The antibody Fv covered a surface built mainly from strands and their connecting loop, bordered by helices, on a helix-turn-helix domain-containing protein from Aliarcobacter. This surface mixed exposed aromatic rings with acidic and basic side chains.

Target sequence: MQTIKTKSQTEQIKEWLEDGLPLTRIEAYNQGFGLNLPARINELKKQGLKIDWEPVEGSRERRYFLIGKNNNAK

Starting Fv: VH: QVQLVQSGAEVKKPGSSVKVSCKASGYIFNDHSIHWVRQAPGQGLEWMGIIIIVYNLVYYNQRFKGRVTITADESTSTAYMELSSLRSEDTAVYYCARQDNESQSLDYWGQGTLVTVSS VL: DIVMTQTPLSLSVTPGQPASISCRSSQSLVDSEDENLLHWYLQKPGQSPQLLIYKASNRASGVPDRFSGSGSGTDFTLKISRVEAEDVGVYYCMQTMFYPTTFGQGTKLEIK

This is the structural model for those sequences.
Amino acid sequence: MQTIKTKSQTEQIKEWLEDGLPLTRIEAYNQGFGLNLPARINELKKQGLKIDWEPVEGSRERRYFLIGKNNNAK
Amino acid sequence: QVQLVQSGAEVKKPGSSVKVSCKASGYIFNDHSIHWVRQAPGQGLEWMGIIIIVYNLVYYNQRFKGRVTITADESTSTAYMELSSLRSEDTAVYYCARQDNESQSLDYWGQGTLVTVSS
Amino acid sequence: DIVMTQTPLSLSVTPGQPASISCRSSQSLVDSEDENLLHWYLQKPGQSPQLLIYKASNRASGVPDRFSGSGSGTDFTLKISRVEAEDVGVYYCMQTMFYPTTFGQGTKLEIK
Repeated sequence: MQTIKTKSQTEQIKEWLEDGLPLTRIEAYNQGFGLNLPARINELKKQGLKIDWEPVEGSRERRYFLIGKNNNAK
Repeated sequence: QVQLVQSGAEVKKPGSSVKVSCKASGYIFNDHSIHWVRQAPGQGLEWMGIIIIVYNLVYYNQRFKGRVTITADESTSTAYMELSSLRSEDTAVYYCARQDNESQSLDYWGQGTLVTVSS
Repeated sequence: DIVMTQTPLSLSVTPGQPASISCRSSQSLVDSEDENLLHWYLQKPGQSPQLLIYKASNRASGVPDRFSGSGSGTDFTLKISRVEAEDVGVYYCMQTMFYPTTFGQGTKLEIK
């Protein structure tokens, strides 16, 4: 029996951020990226992504975003 | 070595505007947000706003009622803060400061720019 | 806006003695990731502020180990185990949990 290999949570989150989209823990859960966004962010930082965050009005959530992106990398 | 070097002191009349520059060196300019903080003589620190440079996204302290404009020029690695409709109570030292991505604290500060508003 | 209240506003300390500064916030500074978004700065006379402690208890690079931070939620403390002459200046707490970012009113430390 062959299981269909899907993208890891880390790979899904990487693609989301690389598309220029911000991400909260709540949004990650709603998108099916899992429950532990902070751990995935730390993994991405270890891969060399520059990721920062901002506060969310009315919430204690962090809104993560990709920062330090190199121009025109293909 | 990270440095934030600000423009020189200014003396302004009430009702005019001032634009303070903050030139960054020693790191990749787009990698860090820049905050603006002011300090009136003998007073504490007051946050004015932040620019997320890579996205040109700015959040202001609403206390300034739209009198503050924060911008950045990536080609010169320089952030700017412009304060319009100056009043005597705007007399202060104005600082730029870099946000550390890991801690979200302000790890490097410019030397400060004294703006004096007097008739 | 989050109000940050420091006590005392002024401290006079004999060199070699400990000092303690309290910072209280009007709301909890714990975010959804269980981090305290409270930082401490020292502004020495005639200088820009410099980072001492980030996220309540982490010493910034190059800061002597006589400085320590503690606390959680709404109550935070900066301690200096043995005050030295170079420690004079104004100490500020700062919160980054909500915009606008806010500072305590400052605590002036002097040597007596």

All structures and binding effects described here were computed, not measured. Numbering is sequential along each chain; binder residues are marked VH or VL, and unmarked residues belong to the target.

The first mutant, VL E33→S, replaced a glutamate that lay against P38, formed a salt bridge with R62 and hydrogen-bonded to Y64. It was predicted to be harmless but offered no gain, so it was not kept. Serine only grazed these residues, suggesting that the glutamate's contacts were dispensable.

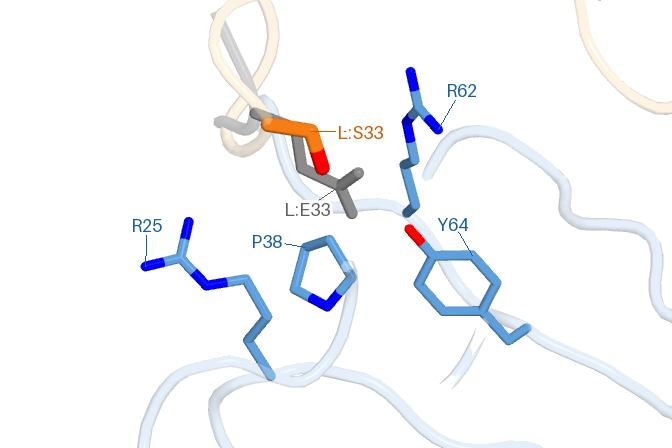
VL E33→S is shown with the old side chain gray, the new one orange, and target R25, P38, R62 and Y64 blue. Dashes in these pictures mark polar contacts in a single prediction; the text follows the consensus of the predictions, so the two can differ.

VL L37→F enlarged a leucine resting on W53. The mutant underperformed in silico and was dropped. It could not be placed reliably, though a rigid ring might have crowded the tryptophan.

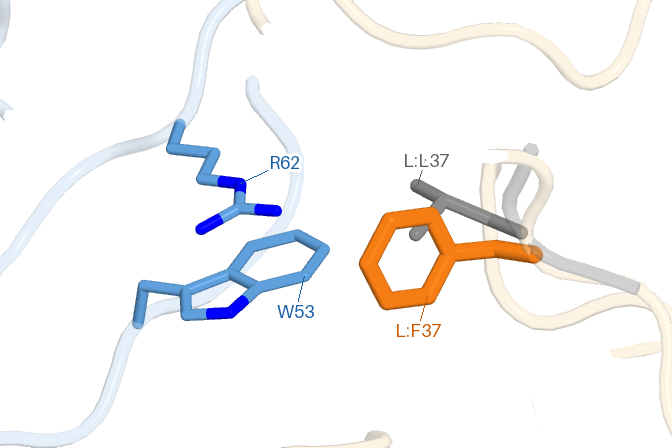
VL L37→F is shown beside W53 and R62.

VH Y55→A was paired with VH Q104→L. The tyrosine contacted F65 and L66 and hydrogen-bonded to the L66 backbone; the glutamine lay on W53 and bonded to its backbone and to D52. Predicted binding was far worse, and the starting design stood. No dependable structure emerged. Both mutations removed hydrogen-bonding groups, but their costs could not be separated.

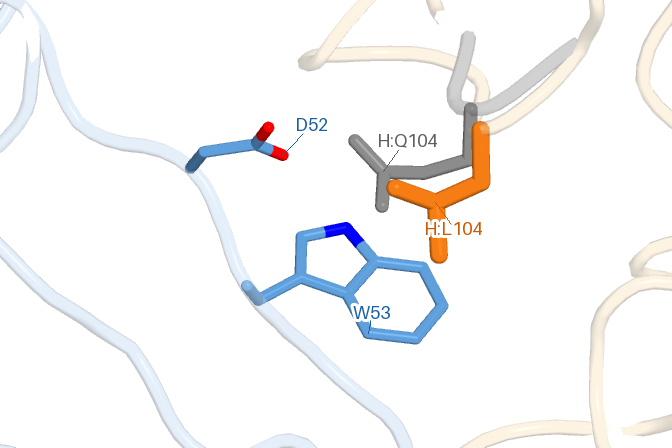
VH Q104→L is overlaid on the earlier design's pose near D52 and W53.

VH L57→K altered a CDR-H2 leucine that only brushed E54. The mutation was predicted to boost binding and was carried forward. Lysine formed a salt bridge with E54, and VH I52 also settled against that glutamate. The new charge pair probably outweighed any repulsion from nearby R63.

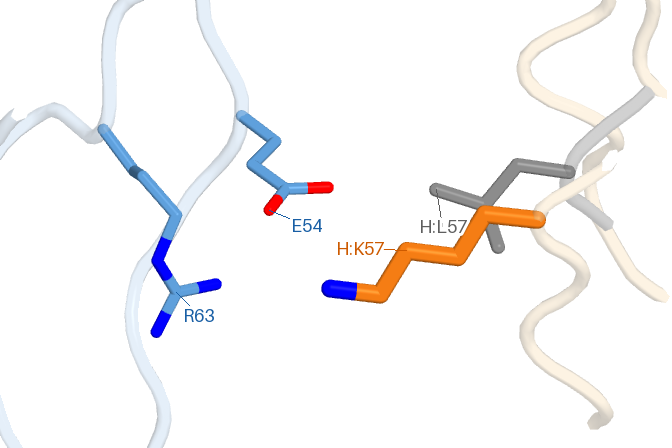
VH L57→K is shown with E54 and R63.

The next mutant combined VH D31→S with VH Q104→W. The aspartate paired with K50 and bonded to the G68 backbone, while the glutamine held W53. It was a far poorer predicted binder than the best design so far and was discarded. Its binding geometry was uncertain; the missing charge, the bulky indole or both could have been responsible.

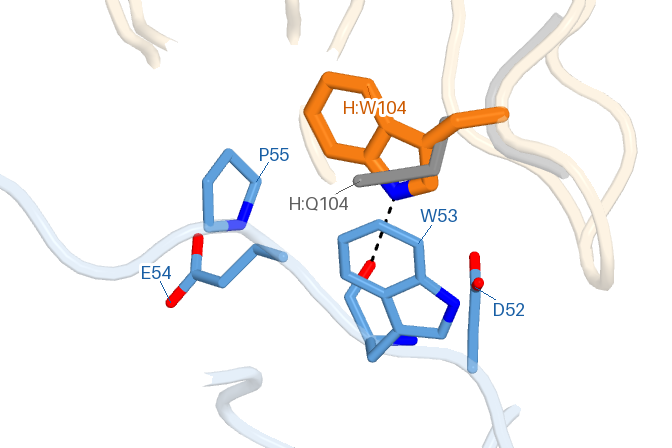
VH Q104→W appears alongside D52, W53, E54 and P55.

VL M97→L exchanged a CDR-L3 methionine that leaned on R60. This mutant outperformed in silico and became the best design so far. Leucine scarcely reached P55 or R60, but neighbouring VL F98 gained contact with S59, so the benefit may have come from the way the loop settled.

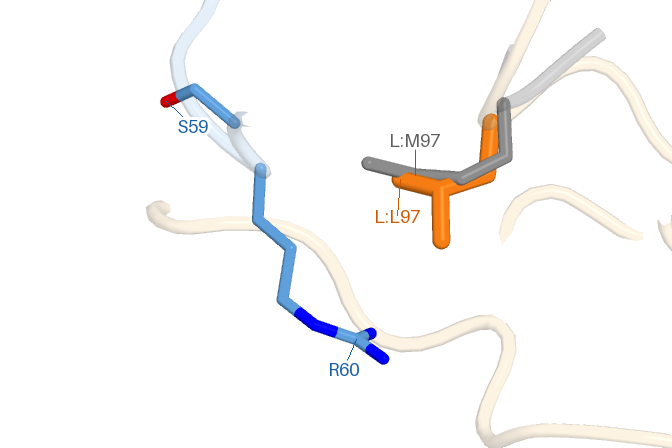
VL M97→L is shown near S59 and R60.

VH N101→T and VL E35→D changed an asparagine lying against D52 and a glutamate at the fringe of R62. Together they were predicted to be helpful, and both were kept. Threonine touched I67 as well as D52, and VH V54 reached F65. The new aspartate formed a salt bridge with R62, while VL E33 traded its bonds to R62 and Y64 for a salt bridge with R25. Either the added packing or the rearranged charges could explain the gain.

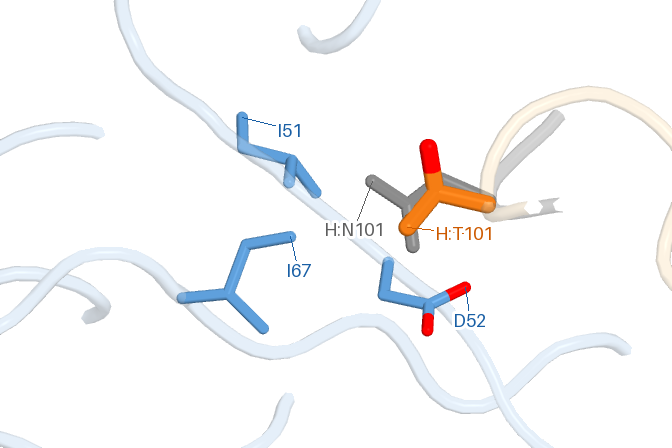
VH N101→T is shown among I51, D52 and I67.

VL S28→D and VL D31→S altered a serine whose backbone bonded to R60 and an aspartate paired with R62. The pair was predicted to diminish binding sharply and was set aside. VL D28 added a salt bridge with R60, but VL S31 offered R62 only a hydrogen bond, and VH contacts with F65 and G68 were lost. An acid beside R60 apparently could not replace one beside R62.

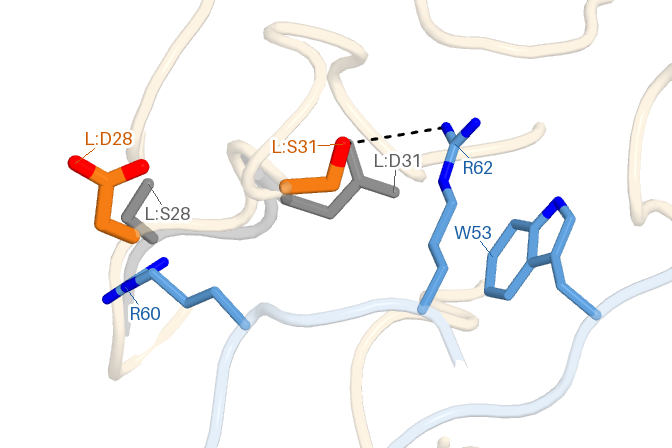
VL S28→D and VL D31→S appear with W53, R60 and R62.

VH Q104→H accompanied VL F98→Q, replacing the glutamine on W53 and the phenylalanine against S59. Predicted to bind better, this mutant became the best design so far. Histidine preserved the W53 contacts and hydrogen-bonded to D52, while VL Q98 bonded to the backbone of V56, G58 and S59. VL E33 returned to R62 and Y64, and VL S28 lost its bond to R60. Both new side chains plausibly suited their polar partners, though neither could be credited alone.

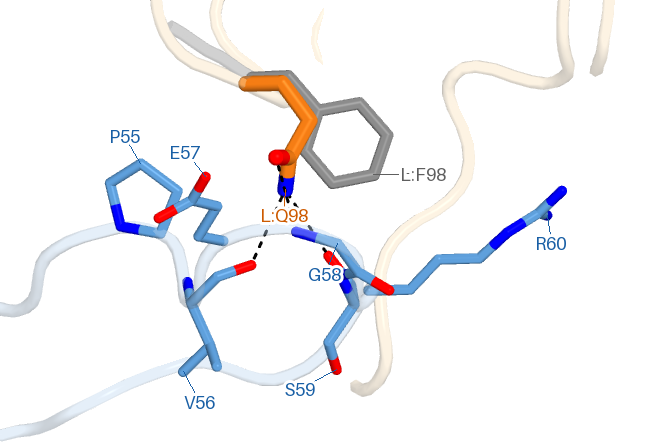
VL F98→Q is shown against the target segment from P55 to R60.

VH H104→R then replaced the histidine spanning D52 and W53. It was predicted to be harmful, so histidine stayed. Arginine held W53 but, despite its positive charge, made no bond to D52, and some VL contacts also lapsed. Fit probably mattered more here than charge.

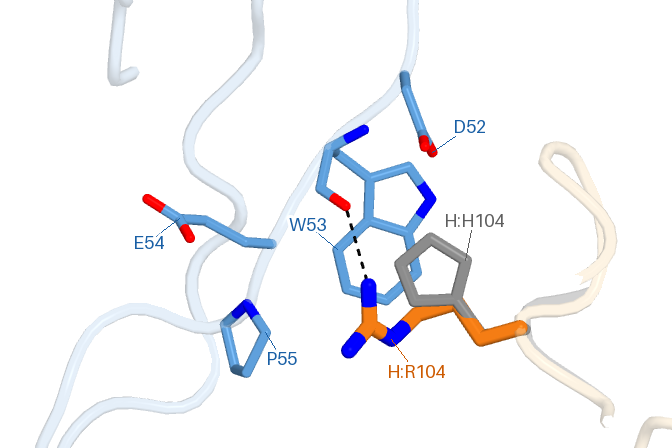
VH H104→R is shown with D52, W53, E54 and P55.

VL S28→D was tested alone, at a serine now only skimming R60. Predicted binding was essentially unchanged, and serine remained. The aspartate again formed a salt bridge with R60, perhaps too exposed to repay the cost of shedding water. Although the background differed, this pointed to VL D31→S as the costly half of the earlier pair.

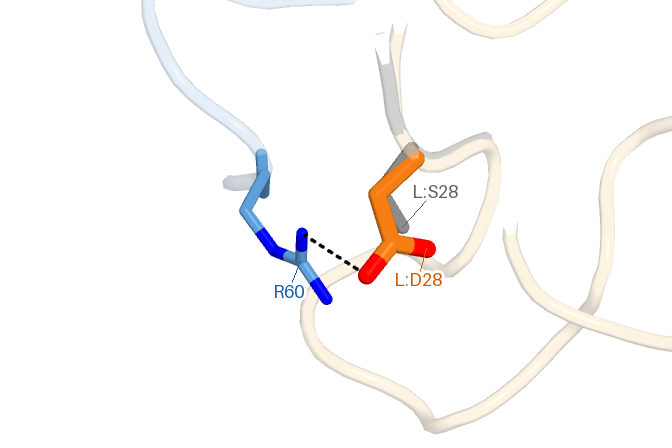
VL S28→D is shown beside R60.

VL L97→F enlarged a leucine in marginal contact with P55. The mutation was predicted to be harmless, without earning a place. Phenylalanine rested on R60, but VL Q98 lost its hydrogen bonds to the target backbone, so gain and loss may have cancelled.

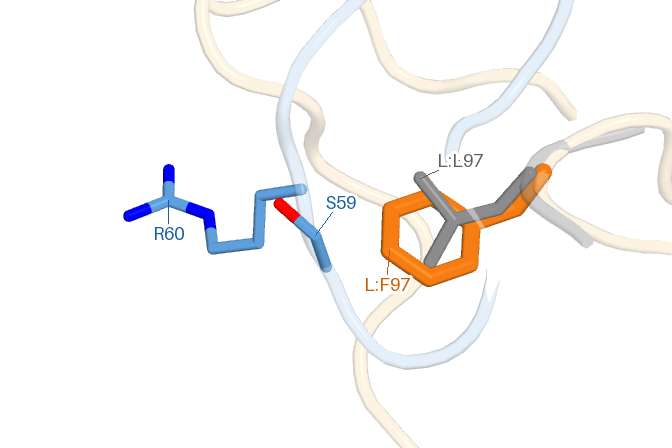
VL L97→F appears near S59 and R60.

VH V54→F and VL Q98→F replaced a valine nestled against F65 and I67 and the glutamine bonded to the target loop. The mutant underperformed in silico and was not retained. VH F54 touched I67 but not F65, and VL F98 merely lay against S59. Lost packing, lost hydrogen bonds or both may have contributed.

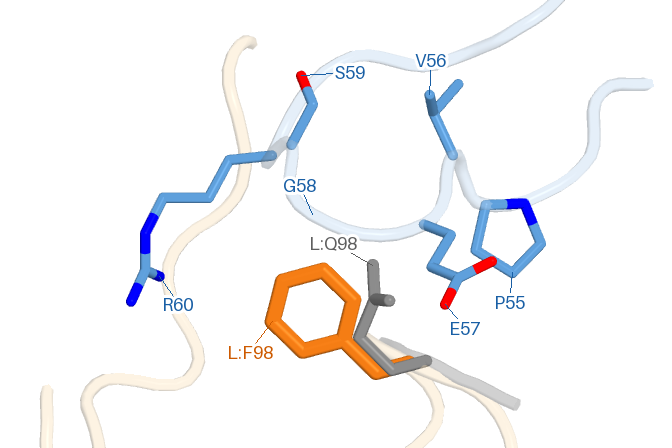
VL Q98→F is shown along the target segment from P55 to R60.

VH Y59→N shortened a side chain that hydrogen-bonded to E54. The result was neither a better nor a poorer predicted binder, and tyrosine stayed. Asparagine hardly reached E54, which was perhaps adequately held by VH K57.

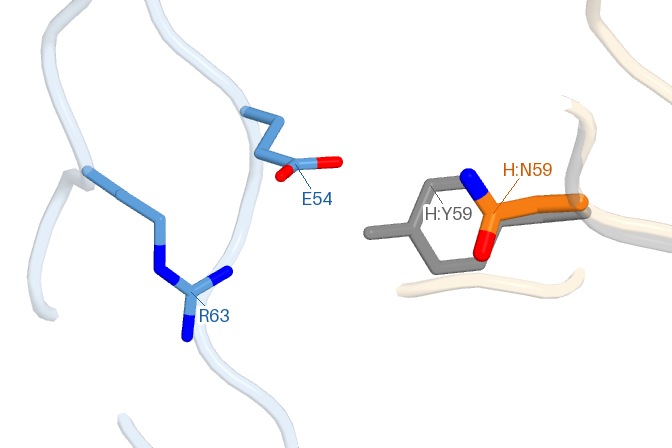
VH Y59→N is shown with E54 and R63.

VL S32→N came with VL E33→V. The serine made hydrogen bonds with R25, R60 and E61, partly through its backbone, and the glutamate engaged P38, R62 and Y64. The pair made little difference in silico and was not adopted. Asparagine kept the backbone-to-backbone bond with R60 and a bond to E61, while valine touched only P38. The glutamate's charge again seemed optional.

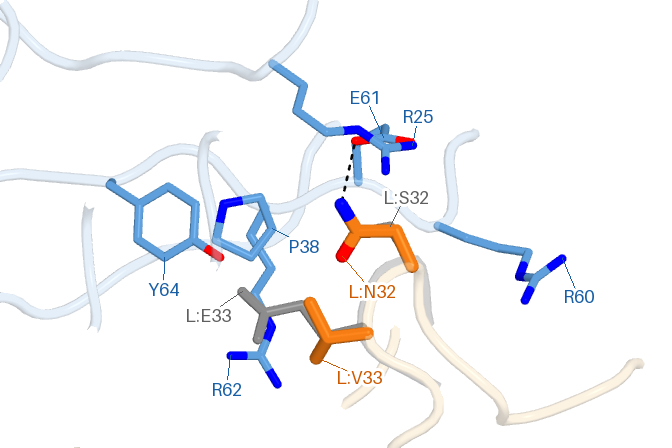
VL S32→N and VL E33→V appear with R25, P38, R60, E61, R62 and Y64.

VL D31→Q neutralized an aspartate paired with R62. This mutant was predicted to bind worse and was rejected. Glutamine lay against R62 and bonded to the R60 backbone, but the salt bridge vanished, as did bonds from VL S32 to R60 and from VH H104 to W53. Like the earlier serine, it suggested that a neutral polar group was a poor substitute for this acid.

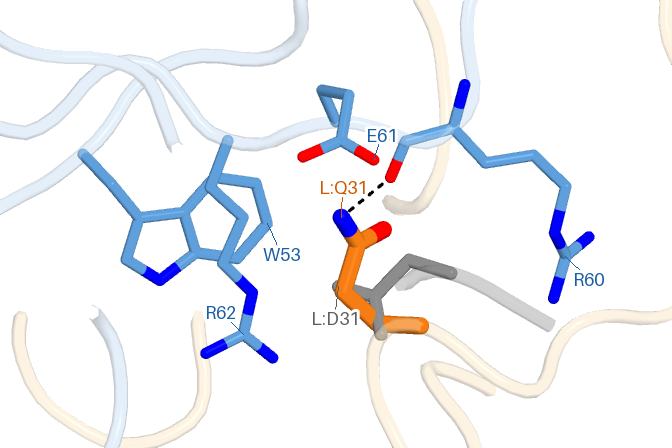
VL D31→Q is shown with W53, R60, E61 and R62.

The best design overall carried VH L57→K, VH N101→T, VH Q104→H, VL E35→D, VL M97→L and VL F98→Q. It was predicted to bind far better than the start, with a confidently modelled interface.

Final Fv: VH: QVQLVQSGAEVKKPGSSVKVSCKASGYIFNDHSIHWVRQAPGQGLEWMGIIIIVYNKVYYNQRFKGRVTITADESTSTAYMELSSLRSEDTAVYYCARQDTESHSLDYWGQGTLVTVSS VL: DIVMTQTPLSLSVTPGQPASISCRSSQSLVDSEDDNLLHWYLQKPGQSPQLLIYKASNRASGVPDRFSGSGSGTDFTLKISRVEAEDVGVYYCMQTLQYPTTFGQGTKLEIK

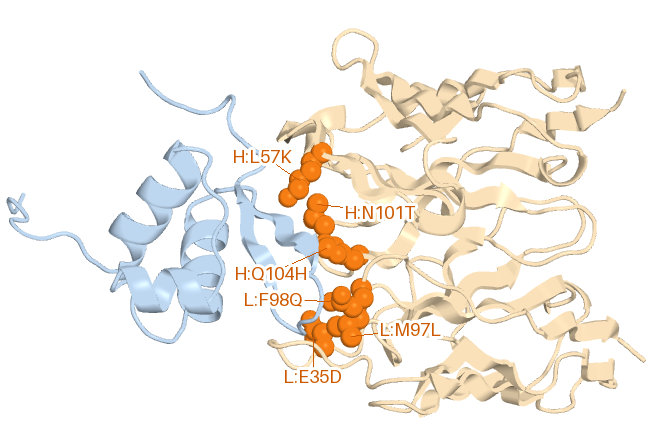
The final complex is shown with the target pale blue, the binder pale orange and the side chains that differ from the start as orange spheres.

The predictions favored charges in specific places: an aspartate at VL 31 facing R62 and a lysine at VH 57 facing E54. Around W53 and D52, they preferred leucine to phenylalanine at VL 37 and histidine to arginine at VH 104. At VL 97, leucine did better than methionine, and phenylalanine was tolerated.

Other preferences rested on paired mutations and were less certain. These were tyrosine at VH 55, valine at VH 54 and threonine at VH 101 over the hydrophobic stretch from F65 to I67, aspartates at VH 31 and VL 35 for K50 and R62, and glutamine at VL 98 for the target loop's backbone.

VL 28, VL 32, VL 33 and VH 59 tolerated the substitutions tried. Overall, the predictions favored a binder that matched the key charges and hydrogen-bonded to exposed backbone, while avoiding a neutral residue at VL 31 or larger side chains beside W53.